The target is a protein of the GlcNAc-PI de-N-acetylase family from Xanthomonadaceae. The site is a largely helical, hydrophobic surface of leucines, alanines and tryptophans, bordered by arginines.

Target sequence: MRSDVSAQPAPPLLAVFVHPDDEFAAFPWLRRALAEGRAVDAVWLTDGGWGGQDMARRRAESVAVLSALGMDPARMHFCGEQWGIADGGLHLRLDEAVPRALERFGSVRGGEVLMPAWEGGHHDHDAGHLVGIAVAQARGARMWQFSLYHGEGLRGPWFKVLSPLPANGASEVLPTTLGERLRYAAACLAYRSQWKSFVGLLPFYLWRMLGADAFRRQPVDPRRTAQRPHAGPMLYERRGGPSWAEFAAATAAHRQA

Starting sequence of the 63-residue minibinder: GIRVPFSFKKTVKDKDGDDVLVDVKVTIDFYDHDPDDDDNVTFTMTITVKSKKGTKKYTFVKN

The two are predicted to dock like this:
């Protein structure tokens, strides 16, 4: 059936995000895949509307940023908005979100799926990790996770940015030049609707990303989801989100037994 | 308006393995007293790269 005259197509990449702007932690992987000629799709699994935020503006900011990186807007899937999955609530909606994600993305075979790390920073990120695993398994795709932020080993409001958990296994550095990293830092300035979050995040992000080893990914072992991401309280527990026990109960059918 | 500045310096390696000093200065200016204009945030980031080959300065503004 395959009669195309070119070499085997470059493997597809699906990047899983939960909130518009989460892509800040994934810019180099998206850019590299596009430069390699791969088909790149991105999905956002919540509507981004926490606290009455302007969902349409957040979507437009993400479209603008990723278009500037070279992504086709037709491959940007704001599914959380389409499915009515509220920001902060993905873990409560996995019985709906997983089958819908499988219907939408599960028929592609092979390639890679890149998902938020199992790291206990934001409970929507951890829930998105579970959706990512389901899609990747249906595709037979390689599974990669990227770190955004978490509080492992810290107290109070403190957090680490772009800092993969050791418990998630050995990390692989994505080589980048200083010029590339400066360009990614500049791209973060386009998320103007999120200025409050970026006032706190940007100093730590900029400090981390100036290092050549700033962008790392780890393979995904689904068995890690049987247990909490790390010892001690999750960052989301400290910030008024669900307890680990509440998250674990809501997600039990979707985590490795 | 309100202005939030921050800055830091960090030594990193260039492509040849030589030390370069990167000086980052960011200002965030916002006019949160205008209820009808949620585009009242301006980011300014200046990055100065100092190496044995000289100094280069890059300025990024988003408004």
């Amino acid at each position: 059936m395959r009669s195309d005259v070119s070499a085997q197509p470059a493997p597809p990449l699906l990047a899983v995000f939960v909130h518009p702007d989460d892509e800040f932690a994934a810019f180099p992987w998206l850019r590299r895949a596009l430069a390699e000629g791969r088909a790149v799709d991105a999905v956002w699994l919540t509507d981004g509307g926490w606290g009455g935020q302007d969902m349409a503006r957040r979507r437009a900011e993400s479209v603008a940023v990723l278009s500037a990186l070279g992504m086709d807007p037709a491959r940007m899937h704001f599914c959380g908005e389409q499915w009515g999955i509220a920001d902060g609530g993905l873990h409560l909606r996995l019985d709906e979100a997983v089958p819908r994600a499988l219907e939408r993305f599960g028929s592609v075979r092979g390639g890679e799926v890149l998902m938020p790390a199992w790291e206990g920073g934001h409970h929507d990120h951890d829930a998105g990790h579970l959706v990512g695993i389901a899609v990747a398994q249906a595709r037979g795709a390689r599974m990669w996770q990227f770190s955004l932020y978490h509080g492992e080993g810290l107290r109070g409001p403190w957090f680490k940015v772009l800092s993969p958990l050791p418990a998630n296994g050995a990390s692989e550095v994505l080589p980048t030049t200083l010029g590339e990293r400066l360009r990614y830092a500049a791209a973060c300035l386009a998320y103007r609707s999120q200025w409050k979050s970026f006032v706190g995040l940007l100093p730590f992000y900029l400090w981390r990303m100036l290092g050549a080893d700033a962008f790392r990914r780890q393979p995904v072992d689904p068995r890690r989801t049987a247990q909490r991401p790390h010892a001690g309280p999750m960052l989301y527990e400290r910030r008024g989100g669900p307890s680990w026990a509440e998250f674990a109960a809501a997600t039990a059918a979707h985590r490795q037994a | 308006g309100i202005r939030v500045p921050f800055s830091f310096k960090k030594t990193v390696k260039d492509k040849d393995g030589d030390d370069v000093l990167v000086d980052v200065k960011v200002t965030i200016d916002f006019y949160d007293h205008d209820p009808d204009d949620d585009d009242n945030v301006t980011f300014t980031m200046t990055i100065t790269v100092k190496s044995k080959k000289g100094t280069k300065k890059y300025t990024f503004v988003k408004n």

All structures and effects on binding described here come from a structure prediction model and are presumably reasonable estimates, but none has been measured.

The binder lays a four-stranded sheet across the site. On strand 1, F6, F8, K10 and V12 cover target L178, L202, P203, L206, W207 and L210. On strand 2, I28 and F30 meet target V199 and W195, while strands 3 and 4 lie along the target helix bearing L182, A185, A186 and L189. Binder loop residues D38 and D39 form salt bridges with target R57. Each mutant is made from the best design so far and compared with it.

The first mutant, V24→M, is a better predicted binder than the starting design. On strand 2, valine only grazes target L206 and L210, whereas methionine rests against L210, probably because its longer, flexible side chain spans the gap. Elsewhere, binder V26 gains contact with target L206, and Y58 and F60 with target L182, although F6 loses target L202. M24 is carried forward.

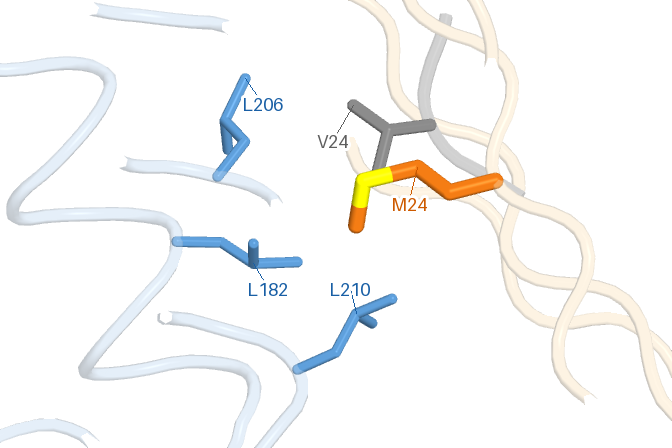
V24→M near target L182, L206 and L210, with the old binder laid onto the new pose and the old side chain in gray, the new in orange and target residues in blue. Dashes in these pictures mark polar contacts in a single prediction; the text goes by what most predictions agree on, which may be fewer bonds.

Y58→I, on strand 4, is predicted to be strongly deleterious. Tyrosine covers target G179 and L182, while isoleucine reaches only L182. Glycine leaves a flat patch on a helix, which a ring may cover better than a short, branched side chain. Binder K10 also comes near the like charge of target R208. Y58 stays.

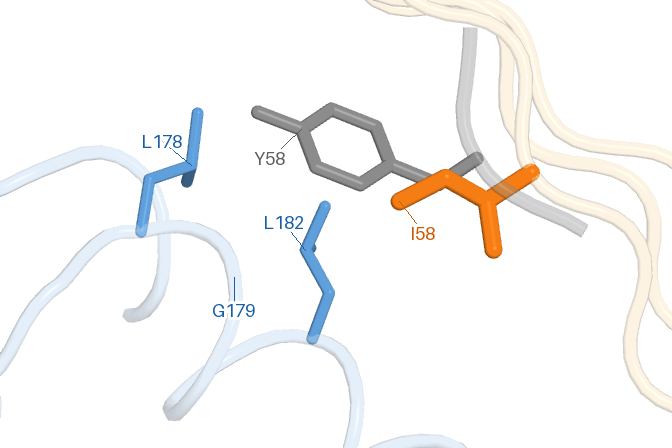
Y58→I beside target L178, G179 and L182.

Y58→F is predicted to be neutral, and tyrosine is retained. Phenylalanine preserves the contacts with target G179 and L182 and adds L178, suggesting that the ring matters more than the hydroxyl. Binder K10 again approaches target R208, so that repulsion is unlikely to explain the result with isoleucine.

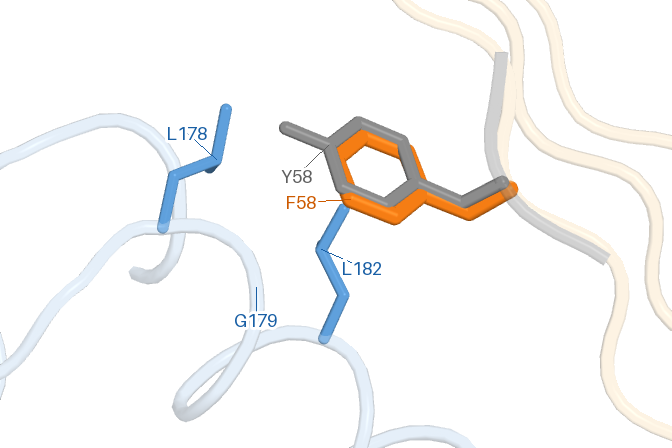
Y58→F beside target L178, G179 and L182.

The double mutant M24→H and F43→I is a far poorer predicted binder. Beforehand, M24 touches target L210, and F43 on strand 3 touches target L189 and R192. The mutant cannot be placed reliably on the target, so its contacts are unknown. A more polar residue beside leucine and the loss of a large ring could each be costly, but their effects cannot be separated. Neither swap is kept.

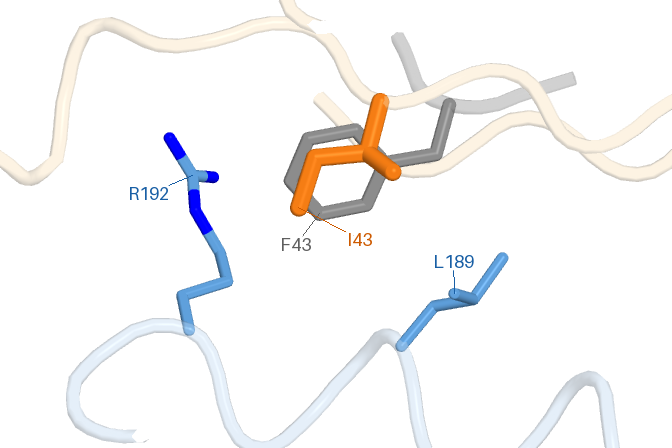
F43→I with target L189 and R192.

With I47→V on strand 3, the modelled interface deteriorates sharply. Both side chains touch target L182, but in the mutant binder Y58 and F60 lose that leucine and V26 loses target L206. New contacts from binder V22 to target L178 and from V41 to target W195 do not compensate. The extra methyl group of isoleucine may support the surrounding hydrophobic cluster, and I47 remains.

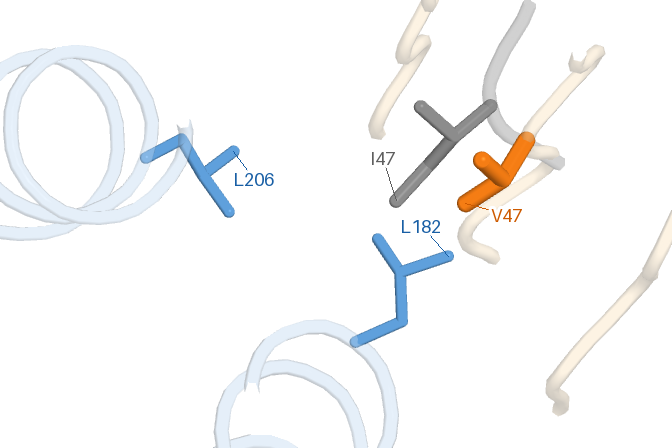
I47→V with target L182 and L206.

For V22→L together with V49→I, the predicted effect is positive. On strand 2, L22 touches target L210 as valine did. On strand 3, I49 reaches target L178, where valine had no consistent contact. Slightly larger aliphatic groups plausibly fill this end of the interface better, although neither swap is tested alone. Both are carried forward.

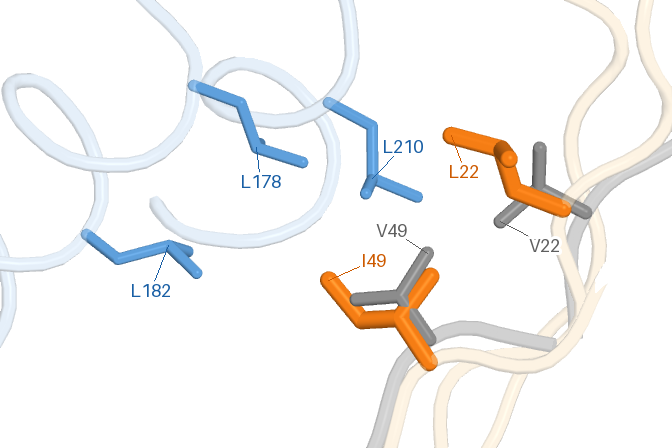
V22→L and V49→I near target L178, L182 and L210.

K62→V, on strand 4, is predicted to be beneficial and is also kept. Lysine touches only target L189, while valine sits against A186, L189 and A190. The small alanines leave a shallow nonpolar surface that probably suits a compact hydrophobic residue better than a long, charged one. Valine also tends to favor a strand conformation.

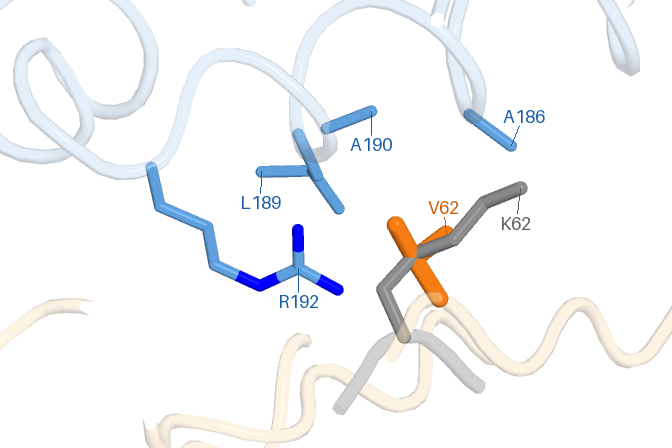
K62→V with target A186, L189, A190 and R192.

The F30→R mutant is a much poorer predicted binder and is set aside. Phenylalanine on strand 2 lies against target W195 and V199, whereas arginine retains only W195. The binder shifts on the target, so that F6 and F8 lose target L206 and F8 also loses L210. This loosening of strand 1 seems to outweigh new contacts from binder L22 to target L178 and from V41 to target W195.

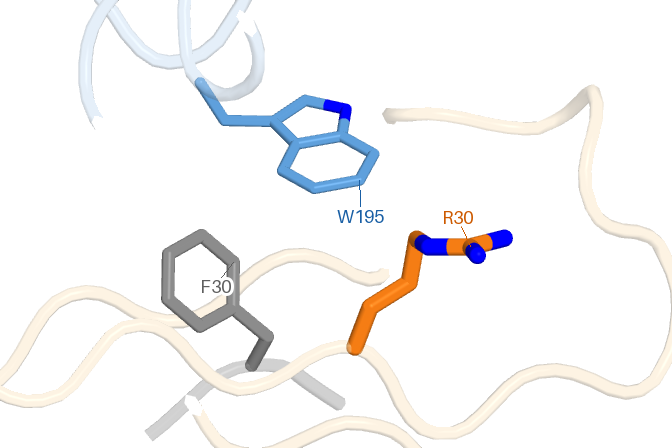
F30→R beside target W195, with the old binder laid onto the new pose.

I2→E leaves the modelled interface about as good as before. Neither residue makes a lasting contact with the target from this position on strand 1, which probably explains why a charge is tolerated. I2 is retained.

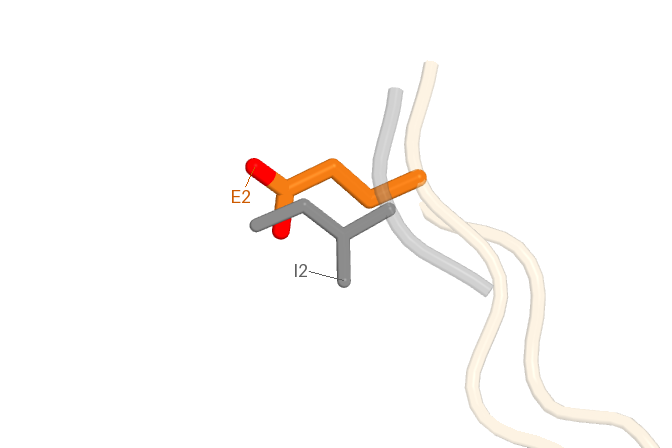
I2→E, with no target residue near enough to be drawn.

When F30→R is combined with D38→P, the predicted effect is strongly negative. R30 touches target W195, loses V199 and lies near the like charge of target K196. In the loop, a glancing contact of D38 with target R57 and R192 gives way to an equally faint one of P38 with W195. The binder again shifts, with the same losses at F6 and F8 as for F30→R alone. Gains elsewhere, including a salt bridge from binder D37 to target R57, do not rescue it, and both swaps are dropped.

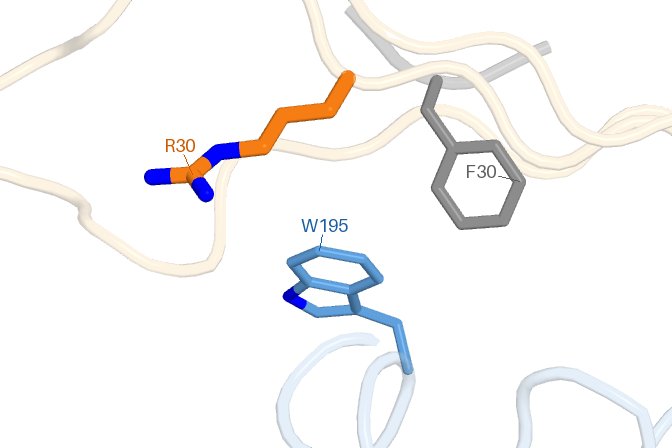
F30→R in the mutant that also carries D38→P, beside target W195, with the old binder laid onto the new pose.

M45→F, on strand 3, is predicted to be highly deleterious. Phenylalanine keeps methionine's contacts with target A185, A186 and L189 and adds L206, so the contacts alone do not explain the result. A rigid ring may simply fit less well between the helices than a flexible chain. M45 stays.

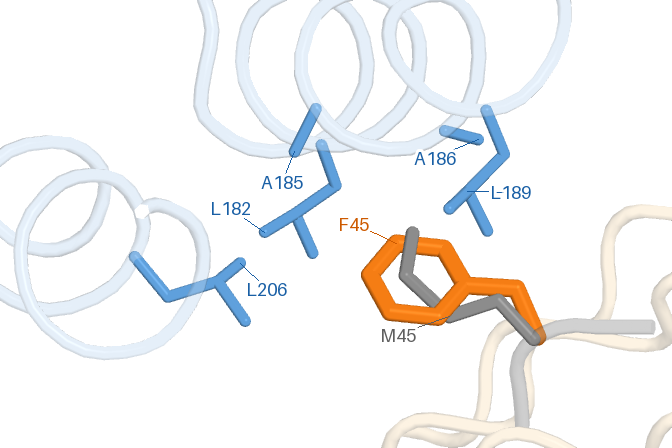
M45→F among target L182, A185, A186, L189 and L206.

V26→Y gives a far poorer predicted binder. Valine on strand 2 rests against target L206, but the tyrosine mutant has no dependable modelled position on the target. One possibility is that the sheet lies too close to the helix here to admit a large ring with a polar tip. V26 is retained.

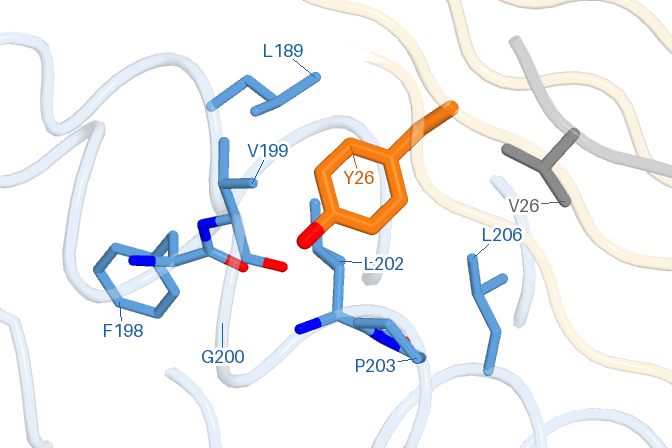
V26→Y laid onto the earlier design's pose, near target residues including V199, L202, P203 and L206.

After F60→I on strand 4, the modelled interface deteriorates greatly. Both residues touch target L182, R183 and A186, while binder M45 loses target A185 and I49 picks up target L178. These small differences hardly account for so large an effect, though the broad ring may cover the same residues more completely. F60 remains.

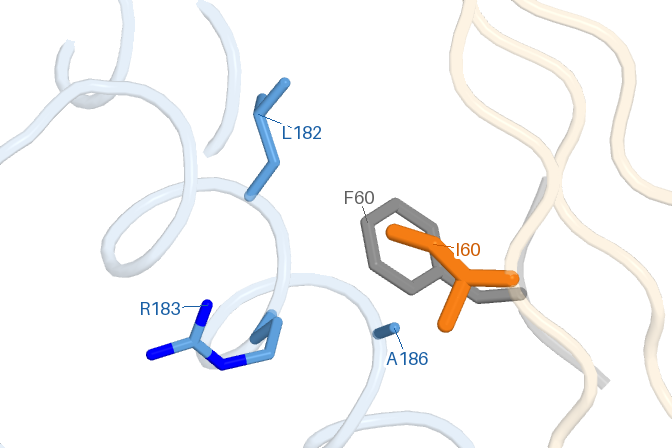
F60→I against target L182, R183 and A186.

The mutant combining K25→Y and F30→R is a better predicted binder and becomes the best design so far. Neither lysine nor tyrosine at position 25 on strand 2 touches the target consistently, and R30 again keeps target W195 while losing V199. This time strand 1 holds its contacts, and binder I2, V41 and M45 gain target W195, R192 and L202, respectively. Since F30→R alone fares badly in the same background, Y25 appears to change how arginine is accommodated. It may do so by stabilizing the sheet, but the contacts do not reveal a mechanism.

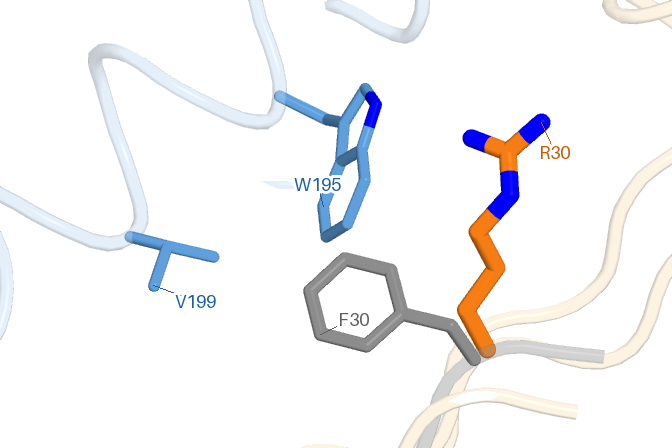
F30→R in the mutant that also carries K25→Y, with target W195 and V199.

F6→Y, on strand 1, is predicted to be neutral. Tyrosine keeps the contacts with target L202, P203 and L206 and adds a hydrogen bond to the backbone of target V199. That bond may only repay the cost of removing water from the hydroxyl. F6 is kept.

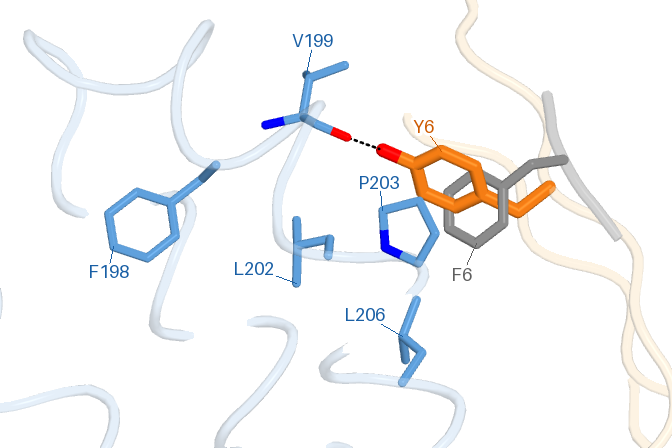
F6→Y with target F198, V199, L202, P203 and L206.

For R30→F, the predicted effect is negative. Both residues touch target W195, but with phenylalanine, binder I2, V4 and F6 lose target W195, V199 and L202, respectively. Binder V41 and F43 gain interactions with target R192, and I49 with L178, apparently without making up the difference. With Y25 present, arginine is therefore preferred, and tyrosine alone does not reproduce the benefit of the pair. R30 stays.

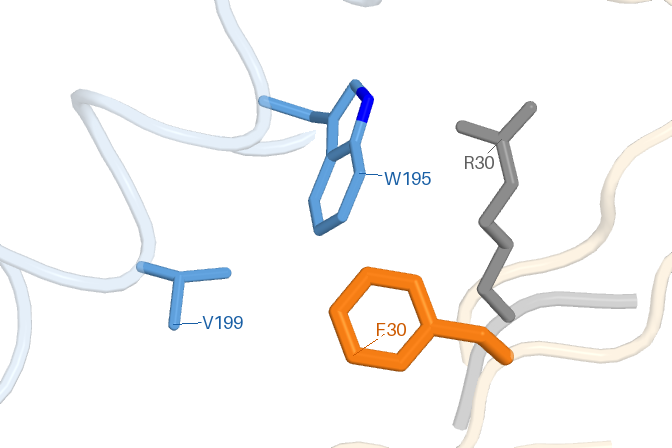
R30→F beside target W195 and V199.

K10→R with V26→K is predicted to be severely deleterious. Beforehand, K10 lies along target W207 and L210 and forms a hydrogen bond to the W207 backbone, while V26 touches target L206. No trustworthy arrangement emerges for the mutant. Burying a lysine against L206 is a plausible cause, consistent with the result for tyrosine at position 26, but R10 may also contribute. Neither swap is adopted.

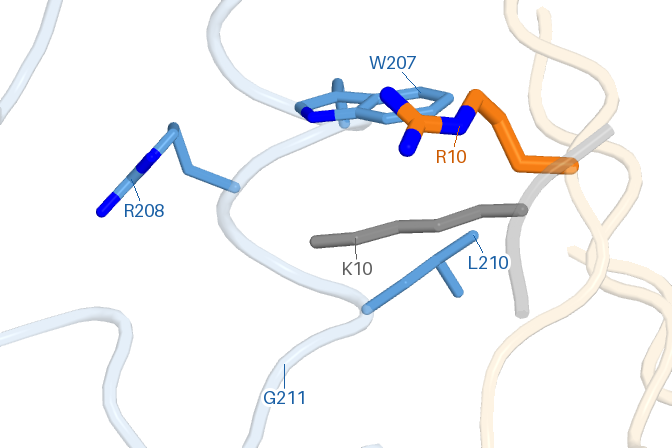
K10→R laid onto the earlier design's pose, near target W207, R208, L210 and G211.

The K10→Q and M24→Y mutant is a poorer predicted binder and is not kept. Q10 preserves the hydrogen bond and contact with target W207 but loses L210, while Y24 keeps target L210 but loses L206. Binder V12 and L22 also part from L210, and M45 from target L202, although I28 gains target V199. The cluster around L210 appears to loosen, and either swap could be responsible.

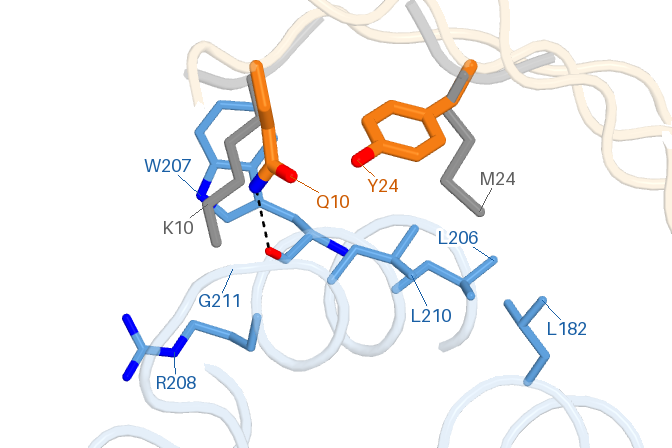
K10→Q and M24→Y near target residues including L206, W207 and L210.

The best design overall is the mutant that introduces K25→Y and F30→R, which also carries V22→L, V24→M, V49→I and K62→V. It is a far better predicted binder than the starting design, and its interface is modelled with confidence.

Final sequence: GIRVPFSFKKTVKDKDGDDVLLDMYVTIDRYDHDPDDDDNVTFTMTITIKSKKGTKKYTFVVN

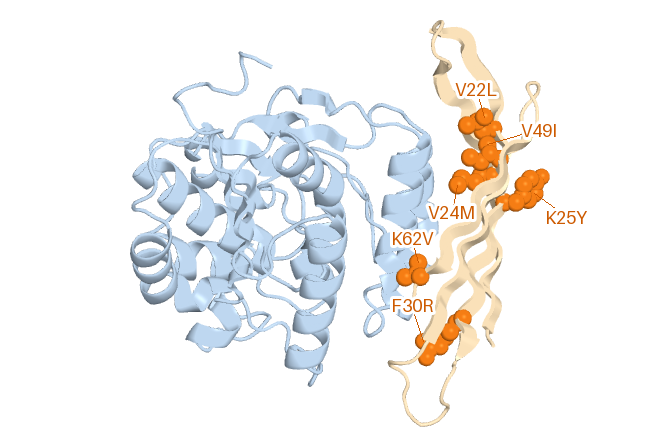
The final complex, with the target in pale blue, the binder in pale orange and the side chains that differ from the start as orange spheres.

The predictions favor a sheet whose hydrophobic face is closely matched in size to the target's helices. Over target L202, P203, L206 and W207, binder positions 6 and 8 supply aromatic rings, with phenylalanine or tyrosine serving at 6, and K10 adds a hydrogen bond to the target backbone. Near target L206 and L210, the favored residues are a small valine at 26 and a flexible methionine at 24, with L22 and I49 helping as a pair at that end of the site. Along the target helix from G179 to A190, the binder does best with methionine at 45, isoleucine at 47, rings at 58 and 60 and a compact valine at 62, alongside the retained F43.

At the polar edge, binder D38 and D39 pair with target R57, and the backbones of D39 and N63 form hydrogen bonds with target R192. Beside target W195, arginine at binder position 30 is favored only together with Y25, so residues outside the interface also deserve attention. The predictions disfavor smaller side chains at 47, 58 and 60, aromatic bulk at 26 and 45, and the tested combinations that put histidine or tyrosine at 24 or lysine at 26. An added contact or hydrogen bond does not by itself improve predicted binding, which seems to depend more on how well neighboring side chains fit the target together.